The target is the HTH-type transcriptional repressor NsrR from Mycobacteroides franklinii.

Target sequence: MQLTRFTDLGLRIVMRLAVEGPNAQLHTGDLAAQLCVSYTHATKVVARLSEIGAIESARGRHGGVCITRDGLDRRVGSLARKLERGDEVIDCDGDPPCPLRQSCRLRDALHSAQEAFFTHLDQWTVAEIARPAMERK

Starting minibinder sequence: GKLKIDPDILEALERILANRGPENPEDFKEFGRLIDENEDAMDLFLDTLKEYDDDDDDEEADYAMMKDFYRRLIAAQ

Computed backbone of the complex, before any changes:
């Protein structure tokens, strides 16, 4: 299973800001450059993260983005779910539709595996996974 | 209505649009800082981006969005 590019970037932005802490503001252009993504893509993802409440976007002379307390305390799986569109691992309703899609045991098994992926990520908060092991030294 | 458009924003955007190759990080850093400091320009930029699908993340889509934003900035003067 592979996360969308949108979700991948969203998790990377949140981790980048979490490492800087709640008092650090970064401009979206700096985030885009540091993460090697286009400015427009980064801006779209930042807007979505702000809607979710994981980051705060301030405008004007003192503008930038920073992690919120809610963002730091949020479970990684919960954040990843909100960034994903909920697409299934395989496209049972594609063109042509899978002829077995009504009561498909493979579909059920893959759905369960996808949920297990996100549930596994819920064992960490953003703050916990952003903290490097060496930081305690 | 009319917006107060910082001429530096238009100049930075014109440089971005004239470069049809890979993204130039320095031009986008300057553009981003100027946009972040101008609430009206940022609001218009976000409104522009809302009209494009999240799946539109390739270089052609990026340039289309920037061209659309430039057009809207000019119209708003």
């Amino acid at each position: 299973m592979q996360l969308t590019r949108f979700t991948d970037l969203g998790l990377r932005i949140v981790m980048r800001l979490a490492v800087e802490g709640p008092n650090a503001q970064l401009h979206t252009g700096d985030l885009a450059a540091q993460l090697c993504v286009s400015y427009t893509h980064a801006t779209k993802v930042v807007a979505r993260l702000s809607e979710i409440g994981a980051i705060e976007s301030a405008r004007g002379r003192h503008g930038g983005v920073c992690i919120t307390r809610d963002g730091l305390d949020r479970r990684v799986g919960s954040l990843a779910r909100k960034l994903e569109r909920g697409d299934e691992v395989i496209d049972c309703d594609g063109d042509p539709p899978c002829p077995l899609r009504q009561s498909c045991r493979l579909r059920d098994a893959l759905h369960s595996a996808q949920e297990a992926f996100f549930t596994h990520l819920d064992q960490w908060t953003v703050a916990e996974i952003a903290r490097p092991a060496m930081e305690r030294k | 209505g009319k917006l107060k458009i910082d001429p530096d924003i238009l100049e930075a955007l014109e440089r971005i649009l004239a470069n049809r190759g890979p993204e130039n990080p320095e031009d986008f850093k300057e553009f981003g800082r100027l946009i972040d400091e101008n609430e009206d320009a940022m609001d218009l930029f976000l409104d522009t981006l809302k009209e494009y699908d999240d799946d539109d993340d390739d270089e052609e889509a990026d340039y289309a969005m920037m061209k659309d934003f430039y057009r809207r900035l000019i119209a708003a003067q």

All structures and binding effects described here come from computation, not measurement.

## Step 1: Glu23Asp

Problem: Explain whether Glu23Asp gains or loses predicted affinity compared with the incumbent, the best design so far (here, the starting binder).

Solution: Neither; predicted affinity is about the same, and the incumbent stays. Binder Glu23, in a loop, rests against target Ser38 and hydrogen-bonds to the backbone of target Tyr39. The shorter aspartate keeps no lasting contact, suggesting that these interactions contribute little.

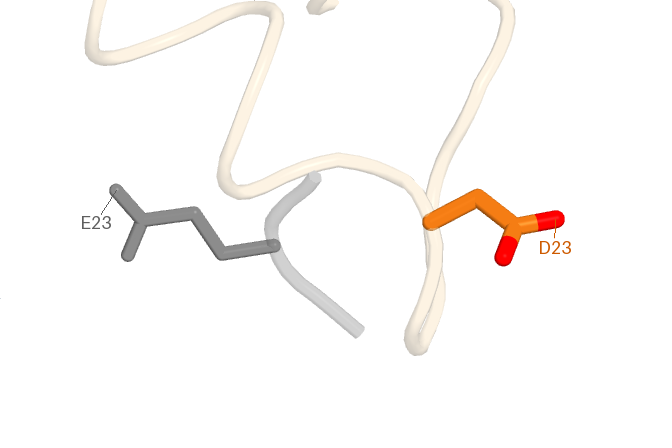
Glu23Asp, with the old side chain gray and the new one orange; target residues, blue in these close-ups, are too distant to appear. Here and below, any dashes link polar atoms that lie close in one sampled model; the description keeps to bonds found in a majority of the models.

## Step 2: Glu23Ala

Problem: Does Glu23Ala leave the target bound more firmly in the model?

Solution: No, about as firmly, so the incumbent stands. Alanine also gives up target Ser38 and Tyr39. Contacts appear elsewhere, including a salt bridge from binder Lys29 to target Asp30, with no net benefit.

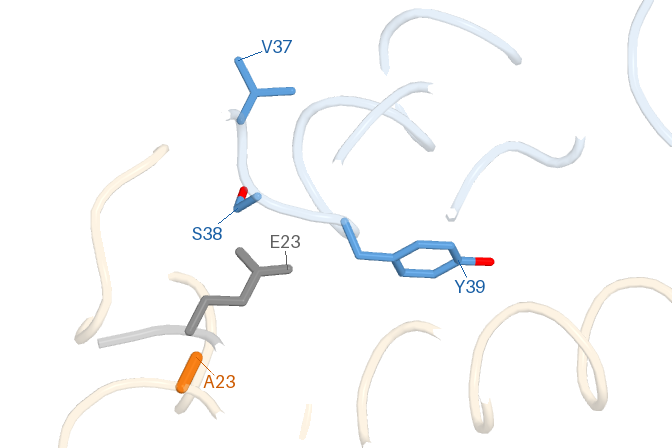
Glu23Ala beside target Val37, Ser38 and Tyr39.

## Step 3: Glu23Tyr

Problem: Is Glu23Tyr predicted to improve on the incumbent?

Solution: No, it is roughly equal and is not kept. Tyrosine preserves glutamate's contacts with target Ser38 and Tyr39. Since keeping and losing them give similar results, binder position 23 appears permissive.

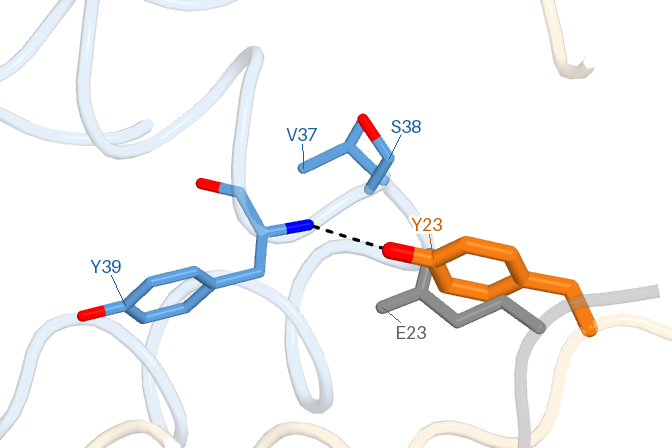
Glu23Tyr beside target Val37, Ser38 and Tyr39.

## Step 4: Tyr52Leu

Problem: Does Tyr52Leu gain or lose predicted affinity?

Solution: It loses predicted affinity and is dropped. Binder Tyr52, in helix 3, only grazes target Lys44, and leucine has no stable target contact. Binder Met66 leaves target Thr40, while the binder's loop gains contacts with target Lys44 and Arg5. These mixed shifts do not clearly explain the loss.

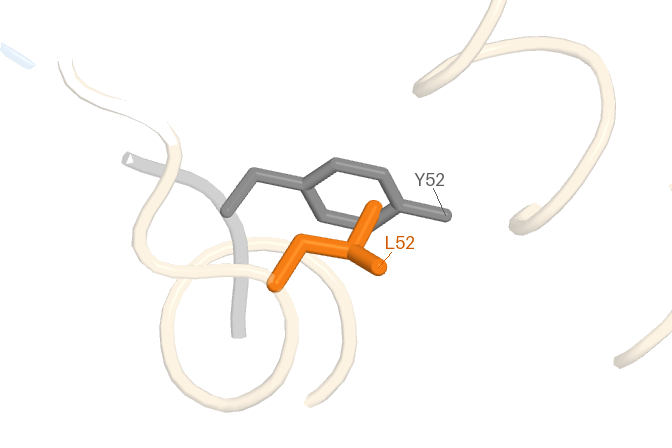
Ty52Leu, with no target residue near enough to draw.

## Step 5: Ile9Asp, Ile35Ala and Asp55Glu

Problem: Do Ile9Asp, Ile35Ala and Asp55Glu together give firmer modelled binding?

Solution: Yes, modelled binding is firmer, and this variant becomes the incumbent. Binder positions 9 (helix 1) and 55 (a loop) have no persistent target contact before or after. In helix 2, Ala35 nestles against target Tyr39, which isoleucine only brushed.

Binder Phe28 and Phe31 leave that tyrosine, while binder Asp36 packs against it and trades a hydrogen bond to target His27 for bonds to target Tyr39 and the Gly29 backbone. The smaller alanine may let the helix settle differently, but no substitution can be credited alone.

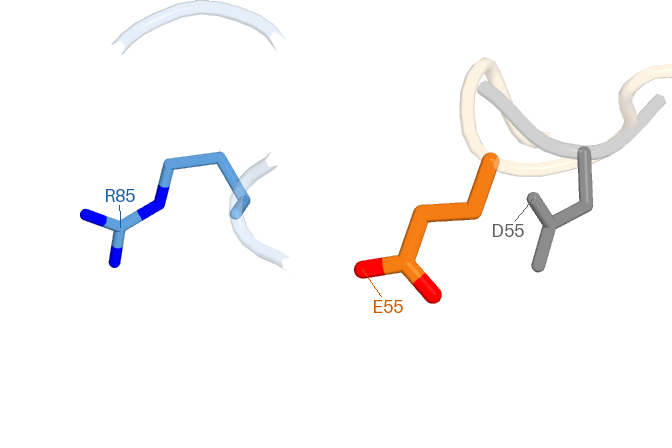
Asp55Glu beside target Arg85.

## Step 6: Phe28Thr

Problem: Would you expect Phe28Thr to be a predicted improvement?

Solution: The prediction is roughly equal, so the incumbent remains. In binder helix 2, Thr28 meets target Ala32 and Ala33, where phenylalanine had no regular contact. Binder Asp36 reverts from target Gly29 and Tyr39 to its hydrogen bond with His27, so gains and losses may cancel.

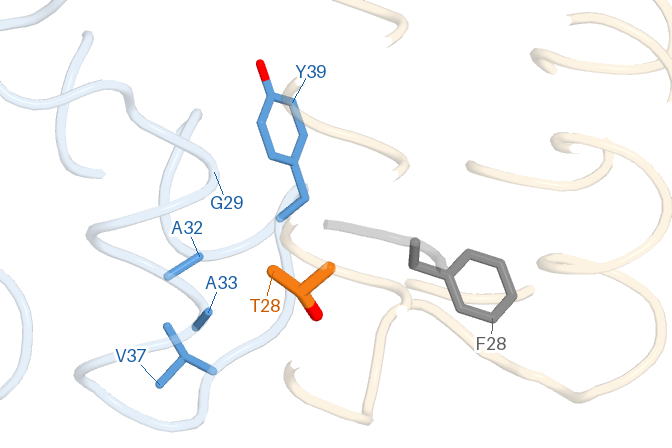
Phe28Thr near target Gly29, Ala32, Ala33 and Tyr39.

## Step 7: Asp36Tyr, Glu39Asp and Leu49Ile

Problem: Explain how Asp36Tyr, Glu39Asp and Leu49Ile together affect predicted affinity.

Solution: Predicted affinity falls sharply, and the variant is discarded. No reliable bound arrangement emerges. In the incumbent, binder Asp36 hydrogen-bonds to target Gly29 and Tyr39, binder Glu39 makes a backbone hydrogen bond to target Arg59, and binder Leu49 skims target Thr40, Thr43 and Lys44. A bulky ring at 36 could disrupt that polar site, though the effects cannot be separated.

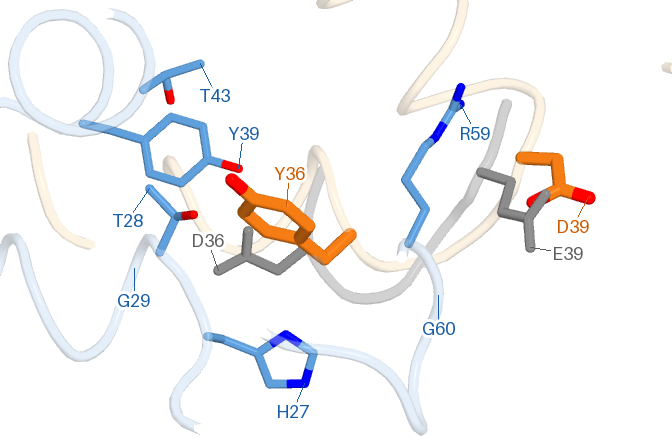
Asp36Tyr and Glu39Asp overlaid on the incumbent's pose, near target His27, Gly29, Tyr39 and Arg59.

## Step 8: Lys29Leu, Asp43Glu and Tyr63Gln

Problem: With Lys29Leu, Asp43Glu and Tyr63Gln, is the target held more firmly in the model?

Solution: No, far less firmly, and the incumbent stays. The model cannot place this variant with confidence. Previously, binder Lys29 touched target Ala33, binder Asp43 paired with target Arg59, and binder Tyr63 lay against target Ser38. Lengthening the acid or removing the ring might spoil the fit, but the cause is unresolved.

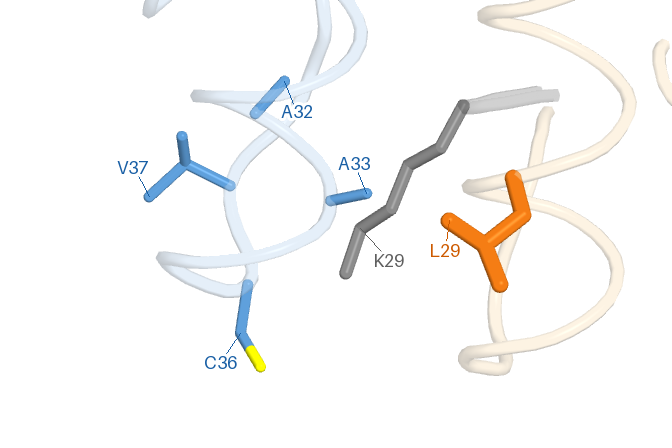
Lys29Leu overlaid on the incumbent's pose, near target Ala32, Ala33, Cys36 and Val37.

## Step 9: Gly32Met

Problem: Is Gly32Met predicted to be an advance on the incumbent?

Solution: No, it is a large predicted setback and is rejected. Binder Gly32, in helix 2, lightly touches target Tyr39, whereas the methionine variant has no dependable docking position. There may be no room for a long side chain here.

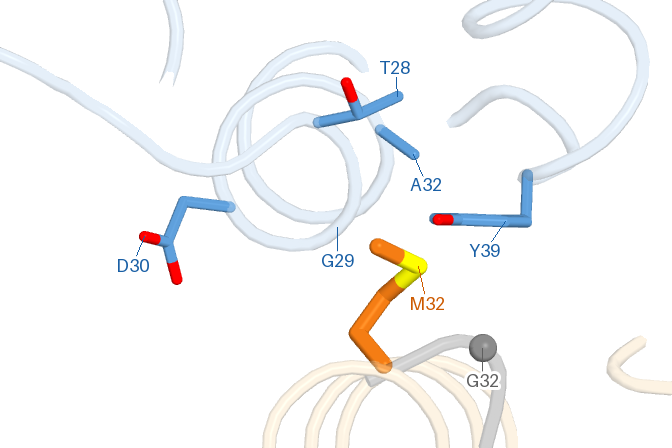
Gly32Met overlaid on the incumbent's pose, near target Thr28, Gly29, Asp30 and Tyr39.

## Step 10: Asp54Trp

Problem: Does Asp54Trp raise or lower predicted affinity?

Solution: It lowers predicted affinity and is not kept. Binder Asp54, in a loop, just reaches target Lys44. Tryptophan packs against target Lys44 and His41 and hydrogen-bonds to the latter. However, binder Asp62 loses its salt bridge to target Lys44, and binder Glu39 its backbone bond to target Arg59. The added packing apparently fails to repay these losses.

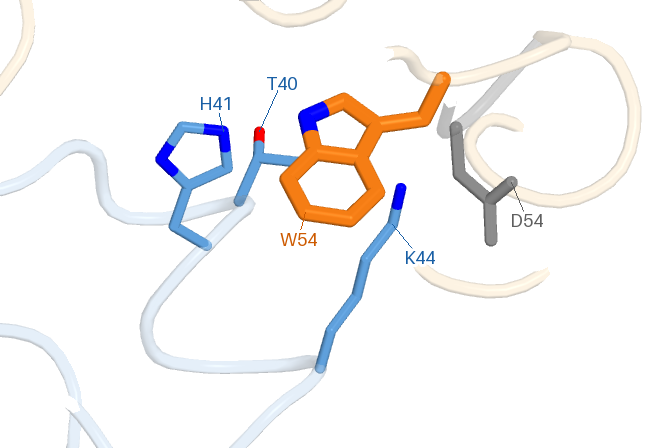
Asp54Trp beside target Thr40, His41 and Lys44.

## Step 11: Ala35Gly, Glu37His and Met42Ile

Problem: Do Ala35Gly, Glu37His and Met42Ile tighten the modelled grip on the target?

Solution: No, the modelled grip is much weaker, and the incumbent stands. No trustworthy complex is found. Before the changes, binder Ala35 sat against target Tyr39, binder Glu37 grazed target Gly60 and Arg61, and binder Met42 leaned on target Arg59. Glycine removes a packing methyl group and favors helices less, but any of these substitutions could be responsible.

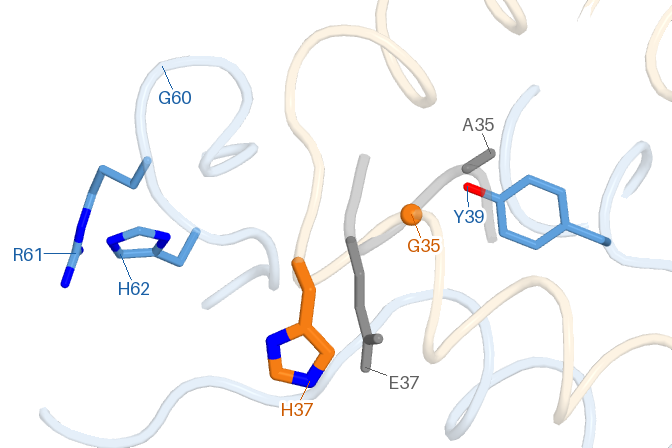
Glu37His and Ala35Gly near target Tyr39, Gly60, Arg61 and His62.

## Step 12: Leu49Lys

Problem: Is Leu49Lys an improvement, according to the prediction?

Solution: No, it is a predicted step backward and is dropped. In binder helix 3, leucine brushes target Thr40, Thr43 and Lys44, while lysine brushes only Thr43 and Lys44. A positive charge beside target Lys44 is plausibly less welcome than a hydrophobic group.

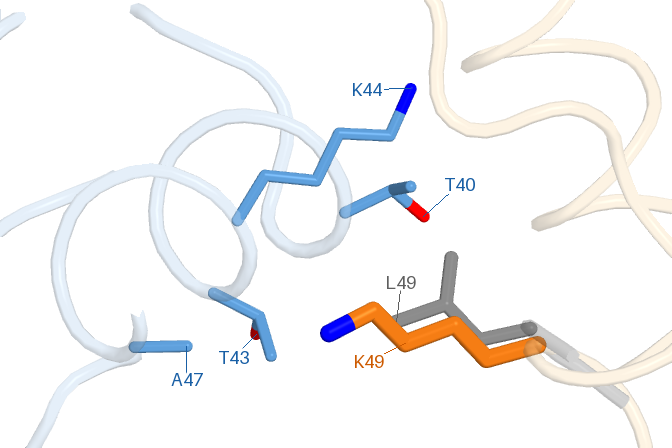
Leu49Lys beside target Thr40, Thr43, Lys44 and Ala47.

## Step 13: Glu59Arg

Problem: Explain whether Glu59Arg gains or loses predicted affinity.

Solution: It loses a great deal of predicted affinity and is discarded. Binder Glu59, in helix 4, lies at the edge of target Arg5, and the arginine variant yields no convincing complex. Repulsion between like charges is a likely reason.

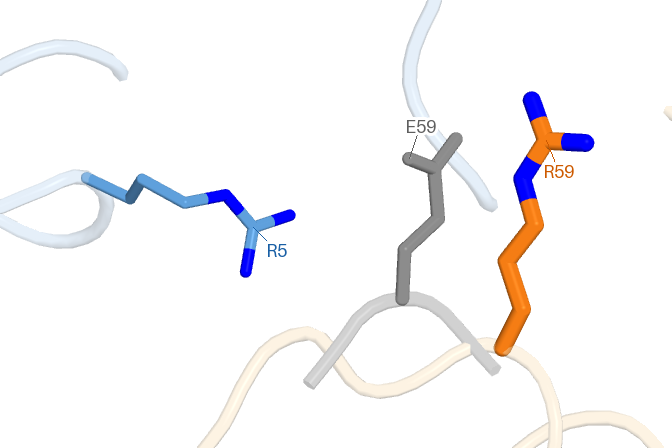
Glu59Arg overlaid on the incumbent's pose, beside target Arg5.

## Step 14: Met66Glu

Problem: Does Met66Glu leave the target more firmly bound in the model?

Solution: Yes, more firmly, making this the new incumbent. In binder helix 4, methionine rested on target Tyr39. Glutamate packs against target Thr40 and hydrogen-bonds to its side chain and to the backbone of target Tyr39 and Thr40. These residues lie near the start of a helix, where exposed backbone NH groups suit a carboxylate, which probably explains the gain.

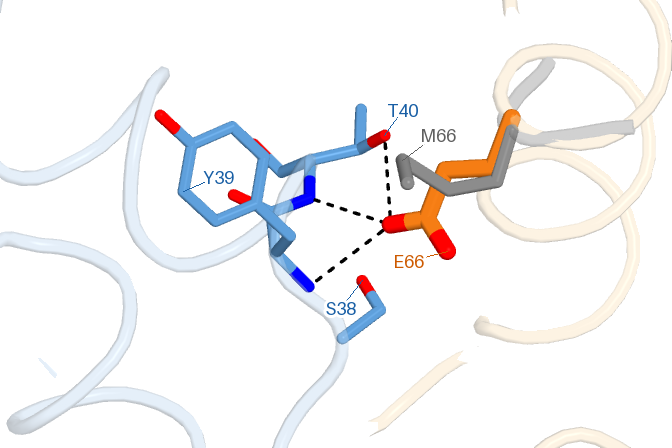
Met66Glu beside target Ser38, Tyr39 and Thr40.

## Step 15: Glu39Pro

Problem: Is Glu39Pro predicted to improve on the incumbent?

Solution: Yes, it is a predicted improvement and is carried forward. Binder Glu39 touched target Arg59 and made a backbone hydrogen bond to it; proline rests on target Gly60 instead. Binder Glu59 gains a salt bridge to target Arg5, while binder Lys29 leaves target Ala33. Proline often suits a helix's first turn and may steady the start of binder helix 3.

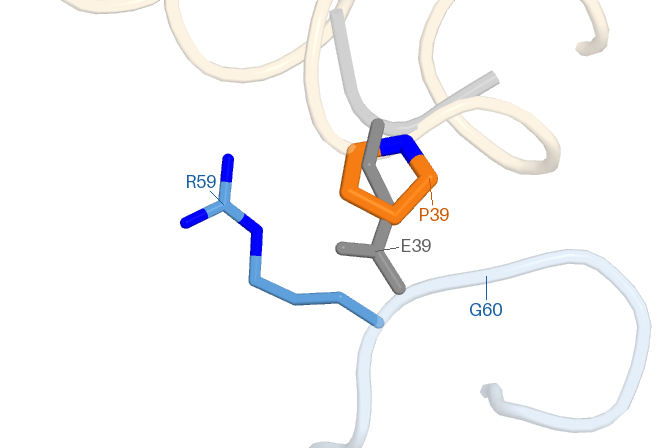
Glu39Pro beside target Arg59 and Gly60.

## Step 16: Lys29Arg, Asp53Gly and Glu59Pro

Problem: What happens to predicted affinity with Lys29Arg, Asp53Gly and Glu59Pro?

Solution: Predicted affinity is roughly conserved, so the incumbent stays. Binder Arg29 reaches target Ala33 and Cys36, unlike the lysine, and binder position 53 remains without a lasting contact. Binder Pro59 forfeits the salt bridge to target Arg5, and binder Asp57, Asp62 and Glu66 lose hydrogen bonds. New salt bridges from binder Asp56 to target Arg48 and Arg85 may compensate.

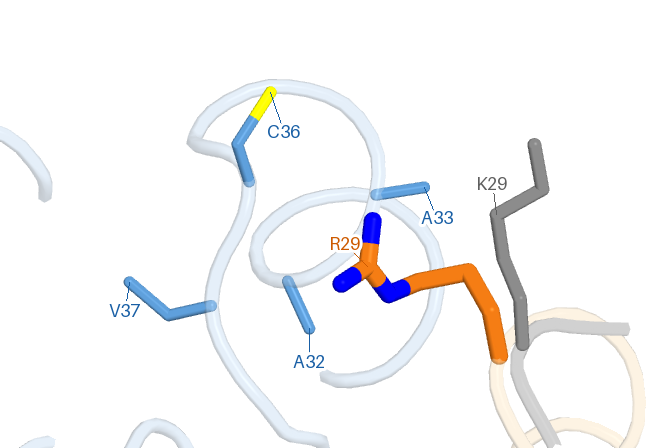
Lys29Arg near target Ala32, Ala33, Cys36 and Val37.

## Step 17: Asp36Phe

Problem: Does Asp36Phe give a firmer modelled hold on the target?

Solution: No, the modelled hold is far weaker, and the variant is rejected. It has no credible bound position. Binder Asp36 fits against target His27 and Tyr39, hydrogen-bonds to Tyr39 and the Gly29 backbone, and pairs its own backbone with target Gly60. Phenylalanine is bulkier and cannot supply the side-chain bonds. Together with step 7, this suggests that the site needs a small polar group.

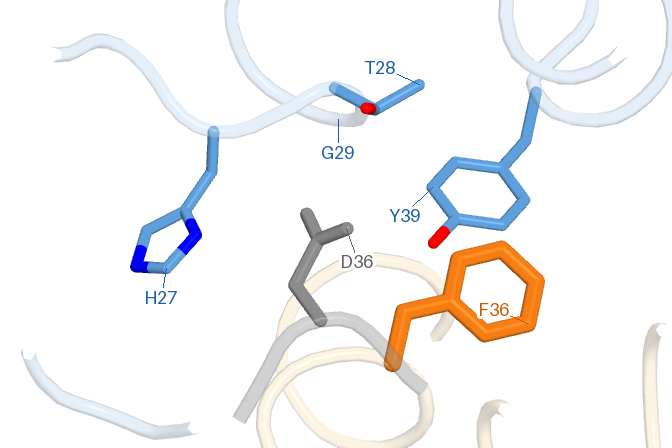
Asp36Phe overlaid on the incumbent's pose, near target His27, Thr28, Gly29 and Tyr39.

## What this target wants

The best design is the incumbent from step 15, carrying Ile9Asp, Ile35Ala, Glu39Pro, Asp55Glu and Met66Glu. Its predicted binding is far better than that of the start, and its interface is modelled with confidence.

Final sequence: GKLKIDPDDLEALERILANRGPENPEDFKEFGRLADENPDAMDLFLDTLKEYDDEDDDEEADYAMEKDFYRRLIAAQ

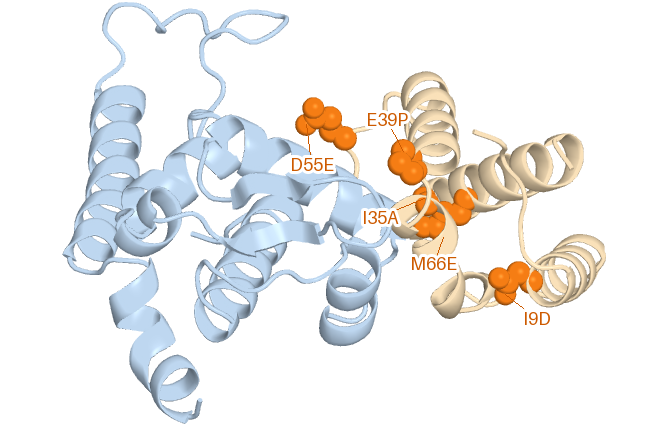
The final complex, with the target pale blue, the binder pale orange and the substituted side chains as orange spheres.

The predictions favor small side chains at binder positions 32 and 35 near target Tyr39, with aspartate at 36 and glutamate at 66 hydrogen-bonding around target Gly29, Tyr39 and Thr40. They also favor proline at binder position 39, against target Gly60.

Acidic binder residues meet the target's positive charges: Asp43 pairs with Arg59, Glu55 with Arg85, Asp57 and Glu59 with Arg5, and Asp62 with Lys44. Binder Met42, Phe45, Leu49 and Met65 supply hydrophobic packing. Most of these contacts are not tested individually.

In the binder, the predictions disfavor a long side chain at 32, aromatic rings at 36, tryptophan at 54, leucine in place of Tyr52, and positive charges at 49 or 59. Position 23 tolerates every replacement tried.